Designing a minibinder against Cmr5

A surface that mixes hydrophobic side chains with charged ones poses two problems at once. A binder must shield the hydrocarbon from water, yet find a partner for each polar group it buries. Here that surface is a largely helical face of the CRISPR type III-B/RAMP module-associated protein Cmr5, from Pseudomonadota.

Target sequence: MSRPPAHLSRLAVQRAHTKLKQRNTSHAIPTDYAPVEITERTALMGLLGEITATHDDQADYWNHLAECRNVLMFGAGHMREQFKRDGGDPSVYIQILKLCDEAKTAMIAVKRREEKTGKFGVSGDDRAAIIGLVETSSEFWRKQPAWFFRDCVNAARKMHTTINNGRKVA

The starting binder, 80 residues long: MYITYFDIKAMSFEELKDYVATVEIDDPDDLNSLPHRLAMVLPEDQYAELFDMLVERFGDDEAKQEVFESLVEDFSELYQ

Folding the sequences together gives this model.
Amino acid sequence: MSRPPAHLSRLAVQRAHTKLKQRNTSHAIPTDYAPVEITERTALMGLLGEITATHDDQADYWNHLAECRNVLMFGAGHMREQFKRDGGDPSVYIQILKLCDEAKTAMIAVKRREEKTGKFGVSGDDRAAIIGLVETSSEFWRKQPAWFFRDCVNAARKMHTTINNGRKVA
Amino acid sequence: MYITYFDIKAMSFEELKDYVATVEIDDPDDLNSLPHRLAMVLPEDQYAELFDMLVERFGDDEAKQEVFESLVEDFSELYQ
């Protein structure tokens, strides 16, 4: 018995999905990037302690940055696939996806420190990765049509809802 | 066989169900990208159904298990 049976994992996923016709309750990042650019930077400053923020505020900022990372991952992933299929050079988008992975690692470290200490402490390396995420997000989305950002936000929300409904067990 | 974002937009949901039920995906990178492309196109209930089918078909495969673990980490463990 080297691993749990997949049947048990599938039952947990199916059980969560079958109990719900709930409306999508995830708090939506706006589908227009202009207000999101502002909230990304506010969340960054609040998480880093550059502006006054309560603990609950910093938890919300952490979550907002996680959403923004996932939306950027959708956008860069789509562009990588499009350039690869069209015979173009996807290397810019591969680098953006790498930055998303680095930011994920940094944000997990921040969350673990919060769990241990009760504070959202951000080290120098973690700080650089999260700043890099926000700067890259701004540079990327300013060059994209508004409908593309909207589609990526909706897709990330859809995936979040699907996976979280699938993970919930009775 | 790989289907693009535009292919998915042109397919009926019944055609997509048949595709997801029968497609052979050997490369984990292709398996990683398919849920993202489906999410870009499909309504939530339809996406959820196809996502569950992908987990059922590929979630037990040792080479592909990491794909689903990463998706759970990104979309469940990072934020609620």

Every statement about binding rests on how an interface is rated in a predicted structure, so structures and outcomes alike are computed rather than measured. Each round swaps binder residues in the reference, the best design so far, and compares the result with it.

Round 1. S33->Q/E62->D. Binder S33, in helix 3, grazes target E81, while the loop residue E62 has no lasting contact. Predicted binding is much weaker, and the binder cannot be placed with confidence. Such sparse starting contacts do not explain the loss, and neither swap can be singled out.

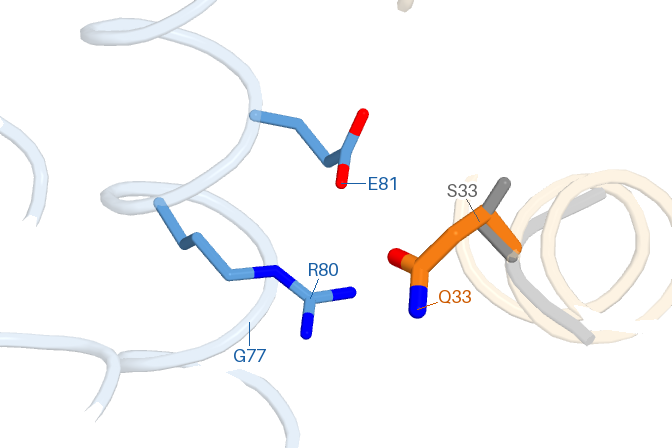
S33->Q near target G77, R80 and E81, with the old side chain in gray, the new one in orange and target residues in blue. Dashes in these pictures mark polar contacts in a single prediction; the text follows the consensus of the predictions, so the two can differ.

Round 2. D7->E lengthens an acid in helix 1 that stays clear of the target. Predicted binding is essentially unchanged. The glutamate also finds no partner, which may be why it matters little, although binder L71 now meets target M159. The starting design remains the reference.

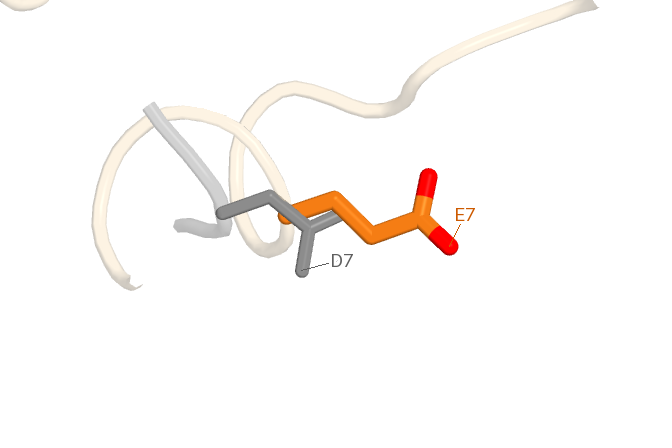
D7->E, with no target residue close enough to draw.

Round 3. E73->Y replaces a helix 5 glutamate that lies against target K104 and forms a salt bridge with it. The result is far weaker predicted binding, with no reliable placement. Tyrosine is neutral, so the lost charge pair is a likely cause.

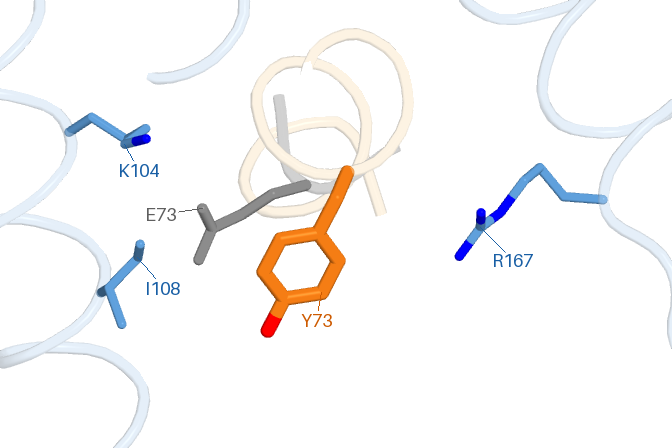
E73->Y beside target K104, I108 and R167.

Round 4. D61->E/E73->Y combines a swap at a loop position without contacts with removal of the same partner for target K104. Predicted binding is weaker. The binder shifts: Y73 hydrogen-bonds to target R112, while binder Y5 and H36 leave target H78 and F74. Both designs with Y73 fall behind, suggesting that a hydrogen bond is poor compensation for the salt bridge.

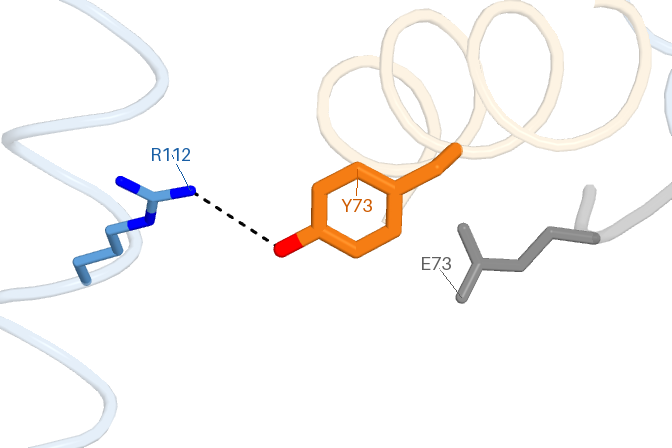
E73->Y and target R112, with the old binder overlaid on the new pose.

Round 5. E77->Y changes a helix 5 residue that only brushes target W62 and R167. Predicted binding is stronger, and this becomes the reference. Y77 rests against target A66, E67 and H160 and hydrogen-bonds to N70, taking over the E67 and H160 packing from binder Y79. The ring probably helps by covering surface while its hydroxyl satisfies a polar neighbor. Removing an acid near target E67 may also help.

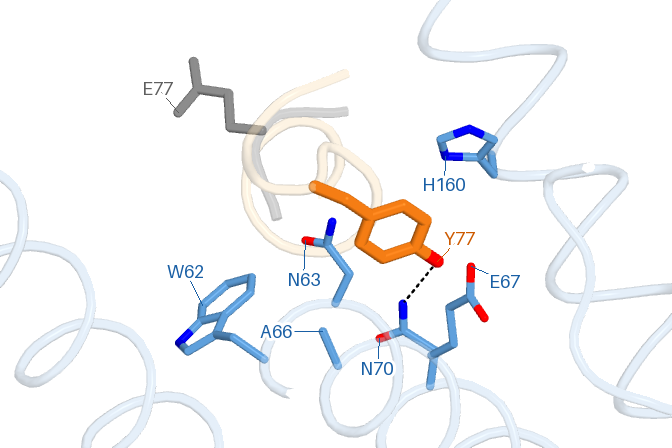
E77->Y among target W62, N63, A66, E67, N70 and H160.

Round 6. Y5->M/F75->L removes two aromatic rings. Binder Y5 contacts target H78 and makes a backbone hydrogen bond with E81. Binder F75 nestles among target N70, M73, F74, A156, M159, H160 and I163, with backbone hydrogen bonds to H160 and N164. Predicted binding becomes much weaker, and no dependable pose emerges. Lost ring packing is a plausible reason, but either swap could be responsible.

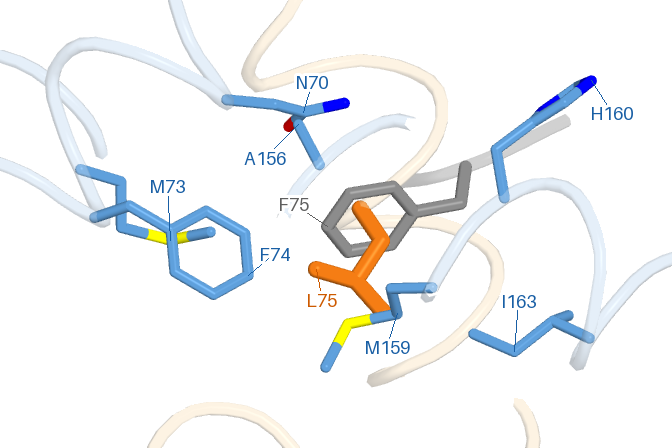
F75->L amid target N70, M73, F74, A156, M159, H160 and I163.

Round 7. M40->Q/E44->N. Binder M40, in helix 3, sits against target F74, H78, C152 and A155, and E44, in helix 4, lies along target K158 and T161. This pair gives far weaker predicted binding and an uncertain placement. An amide is costly to bury in a hydrophobic patch, and asparagine lacks glutamate's attraction to lysine, so both swaps could contribute.

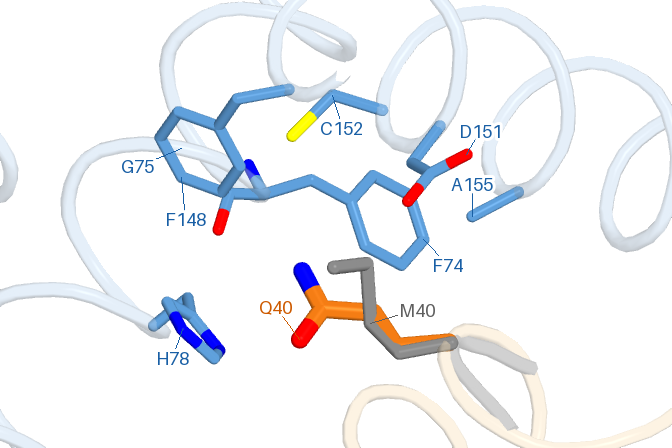
M40->Q near target F74, H78, F148, C152 and A155.

Round 8. T22->E/S33->Q alters helices 2 and 3 at positions that make no steady contact in the reference. Predicted binding comes out stronger, and both swaps are carried forward. E22 stays off the target, Q33 just reaches target R80, and binder Y2 loses its hydrogen bond to target E81. These contacts do not explain the gain. Since Q33 is tolerated here, suspicion for round 1 moves toward E62->D, although the backgrounds differ.

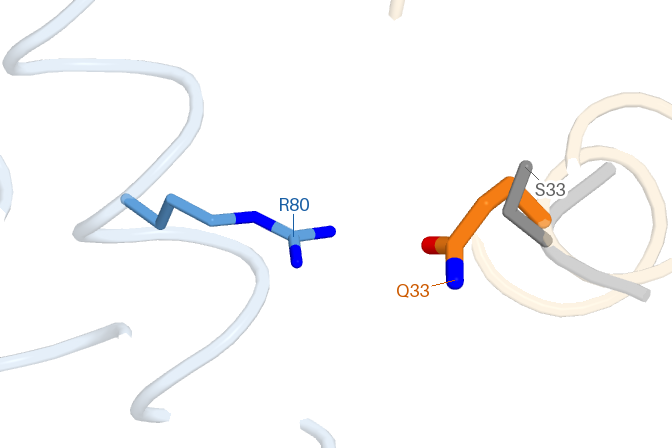
S33->Q next to target R80.

Round 9. S70->K replaces a helix 5 serine that hydrogen-bonds to target K104. Weaker predicted binding follows. The new lysine hardly meets K104. It probably pays both for losing the hydrogen bond and for bringing two positive charges together.

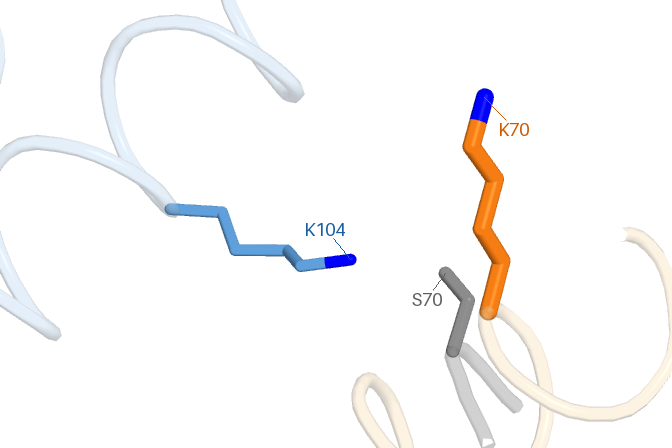
S70->K beside target K104.

Round 10. D7->E/H36->F. Binder D7 has no contact, whereas H36, in helix 3, leans on target M73, F74 and M159. Predicted binding is far weaker. F36 keeps those neighbors and E7 forms a salt bridge with target R85, but the binder moves, and its Y5 and F6 lose contacts with target E81, Q82 and R85. D7->E was harmless in round 2, which points toward H36->F. Histidine's smaller, polar ring may fit better.

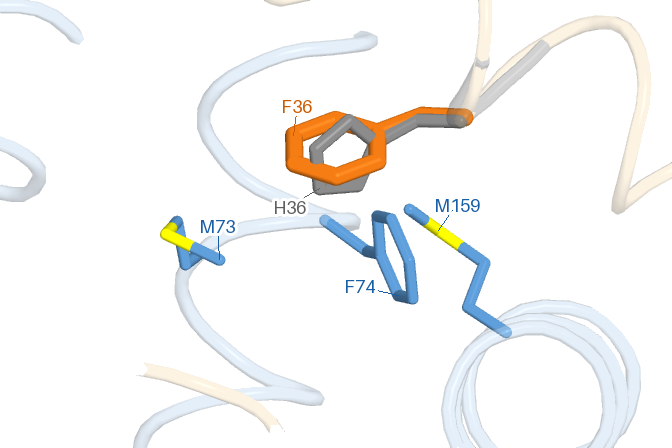
H36->F against target M73, F74 and M159.

Round 11. H36->F/M40->V changes two helix 3 residues that share target F74, with H36 also touching target M73 and M159, and M40 touching H78, C152 and A155. Again predicted binding is much weaker. In a shifted pose, F36 retains only F74 and V40 touches only target D151, while binder D30 comes near the like-charged target E81. Valine may be too short for methionine's role, but F36 is already suspect.

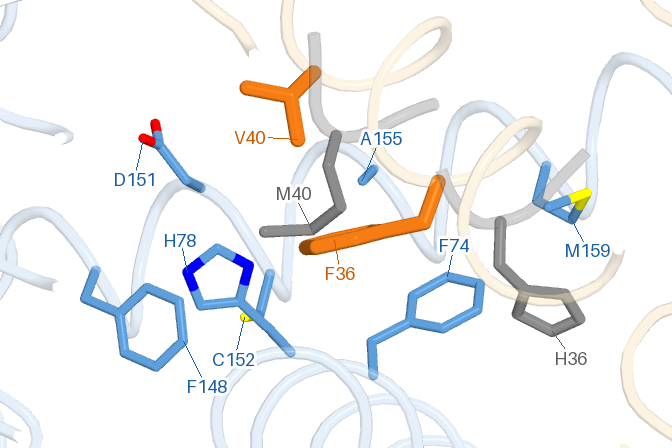
H36->F/M40->V near target F74, H78, D151, C152, A155 and M159.

Round 12. D7->E/Q80->L pairs the contact-free helix 1 position with the binder's last residue, which skims target H27, N63 and H160. Predicted binding stays about level, so the reference is kept. E7 has no partner, L80 settles against target H160, and binder S76 gains a hydrogen bond to target R167. These additions apparently bring little net benefit.

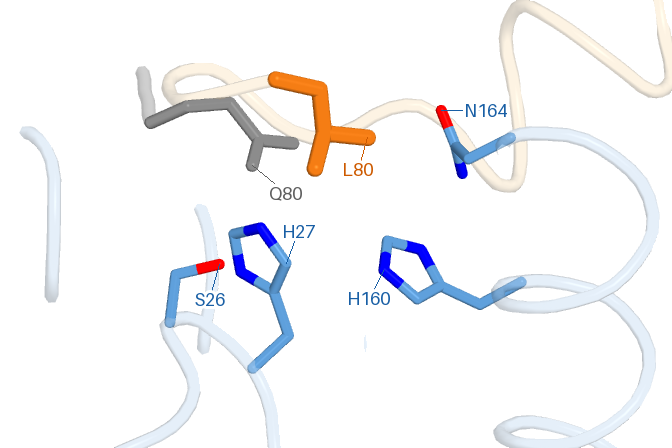
Q80->L near target S26, H27, H160 and N164.

Round 13. R37->Y replaces a helix 3 arginine that forms a salt bridge with target E81. The swap leaves predicted binding far weaker. Y37 still touches E81, but the pose shifts, breaking the backbone hydrogen bond between binder Y5 and E81 and parting binder M40 from target C152. The charge pair likely holds this edge in position.

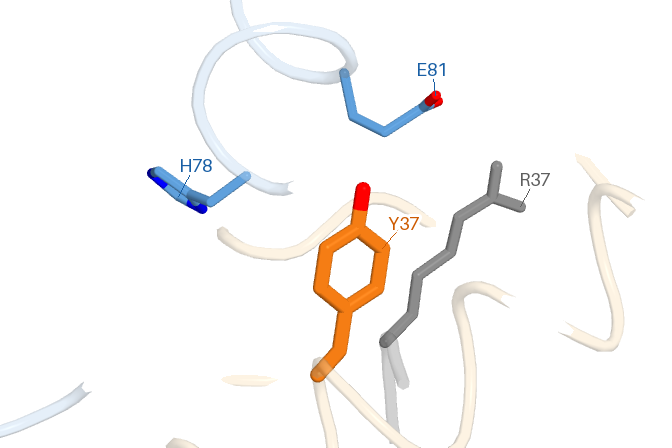
R37->Y beside target H78 and E81.

Round 14. P43->A/A48->S. Binder P43, in the loop before helix 4, grazes target K158, and A48, within that helix, grazes target T162. Predicted binding is much weaker. Neither new residue keeps a contact, and the binder shifts, losing the hydrogen bond from its Y77 to target N70. Proline restrains a loop and alanine favors a helix, so the cause may lie in the binder's own shape.

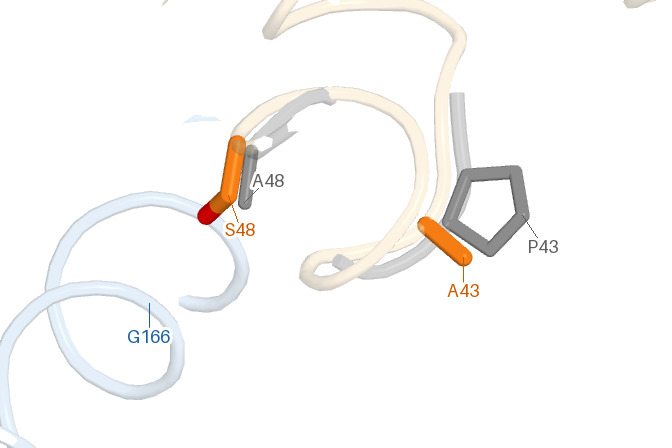
P43->A/A48->S, with target G166 drawn.

Round 15. F75->L now comes alone, at the helix 5 position enclosed by target N70, F74, A156, M159 and I163. Far weaker predicted binding results, with no trustworthy pose. This swap could by itself account for round 6. Leucine is hydrophobic too, so the pocket seems to need the ring's size and flat shape.

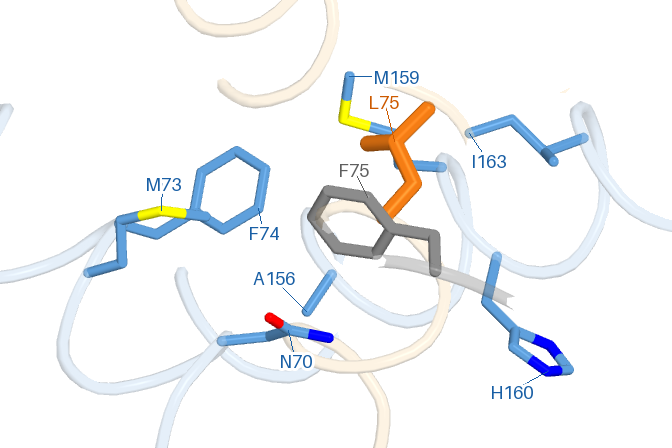
F75->L in the pocket of target N70, M73, F74, A156, M159, H160 and I163.

Round 16. F6->L/F51->M. Binder F6, in helix 1, covers target E81, Q82 and R85, and F51, in helix 4, covers target T162 and I163. Predicted binding turns much weaker. Neither replacement holds a contact, despite a new salt bridge from binder D7 to target R85. The rings probably supply reach and a broad surface, though their separate contributions are unknown.

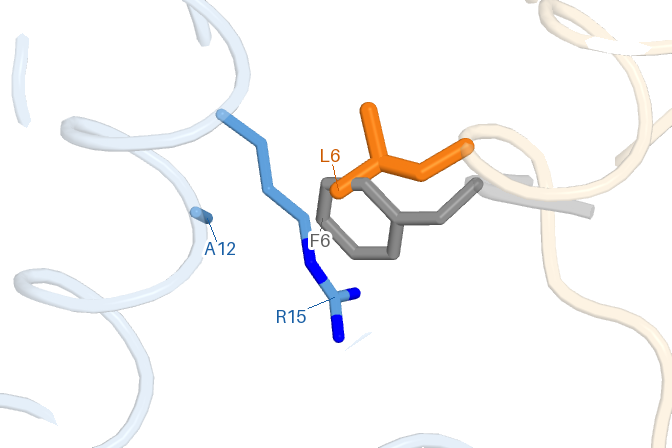
F6->L, with target A12 and R15 drawn.

Round 17. N32->F/Q80->L. Binder N32, in helix 3, has no steady contact, and Q80 lightly touches target H27, N63 and H160. Predicted binding is stronger, and both swaps are kept. F32 stays off the target, but the pose shifts and L80 tucks among target A59, W62, K111 and F120, with a backbone hydrogen bond to N63. Binder Y77 moves over to target I108 and K111. Burying leucine plausibly helps, yet Q80->L brought no gain in round 12, so it cannot take sole credit. F32 may act indirectly.

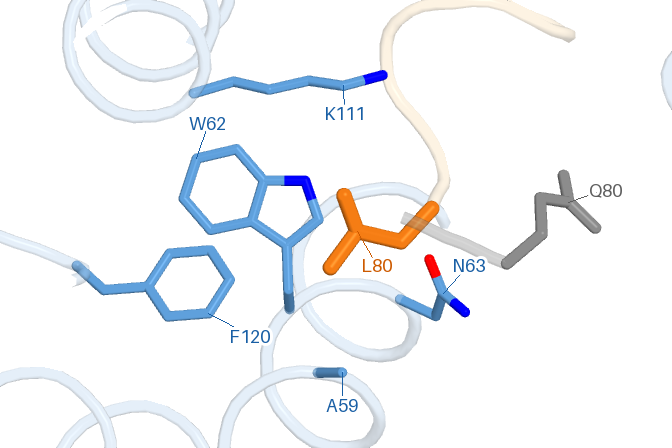
Q80->L among target A59, W62, N63, K111 and F120.

The round 17 design is the best overall, carrying T22->E/N32->F/S33->Q/E77->Y/Q80->L. Its predicted binding is far stronger than that of the starting design, and its interface is modelled with confidence.

Final sequence: MYITYFDIKAMSFEELKDYVAEVEIDDPDDLFQLPHRLAMVLPEDQYAELFDMLVERFGDDEAKQEVFESLVEDFSYLYL

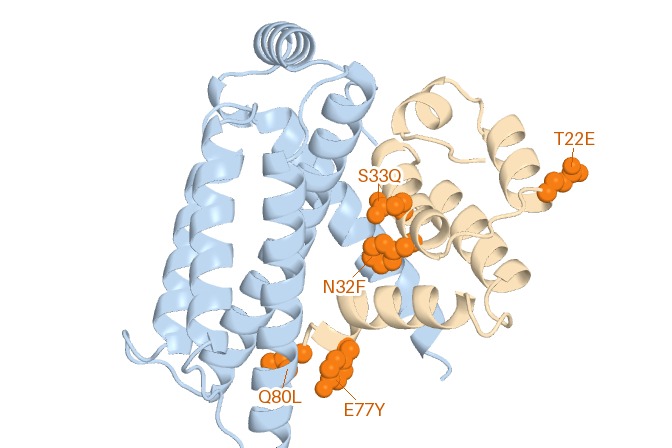
The final complex, with the target in pale blue, the binder in pale orange and the changed side chains as orange spheres.

What does this target want? The predictions favor an aromatic ring at binder position 75, filling the pocket around target M73, F74, M159 and I163. They also favor keeping binder H36 and M40 against target F74, and F6 and F51 on the flanks, although that evidence comes from paired swaps.

Around this core, they favor matched polar partners: binder R37 for target E81, and the acidic E73 and small hydroxyl of S70 for target K104. Binder D74 also pairs with target K104 and R69, but is untested. At the binder's tail, tyrosine is preferred to glutamate at 77, and leucine at 80, in the company of F32, reaches the hydrophobic patch at target W62 and F120.

The predictions argue against trading the salt bridges at binder 37 and 73 for aromatic bulk, placing a positive charge beside target K104, or shrinking F75. They also urge caution with residues such as binder P43 and A48, which make little contact yet may shape the surface that does.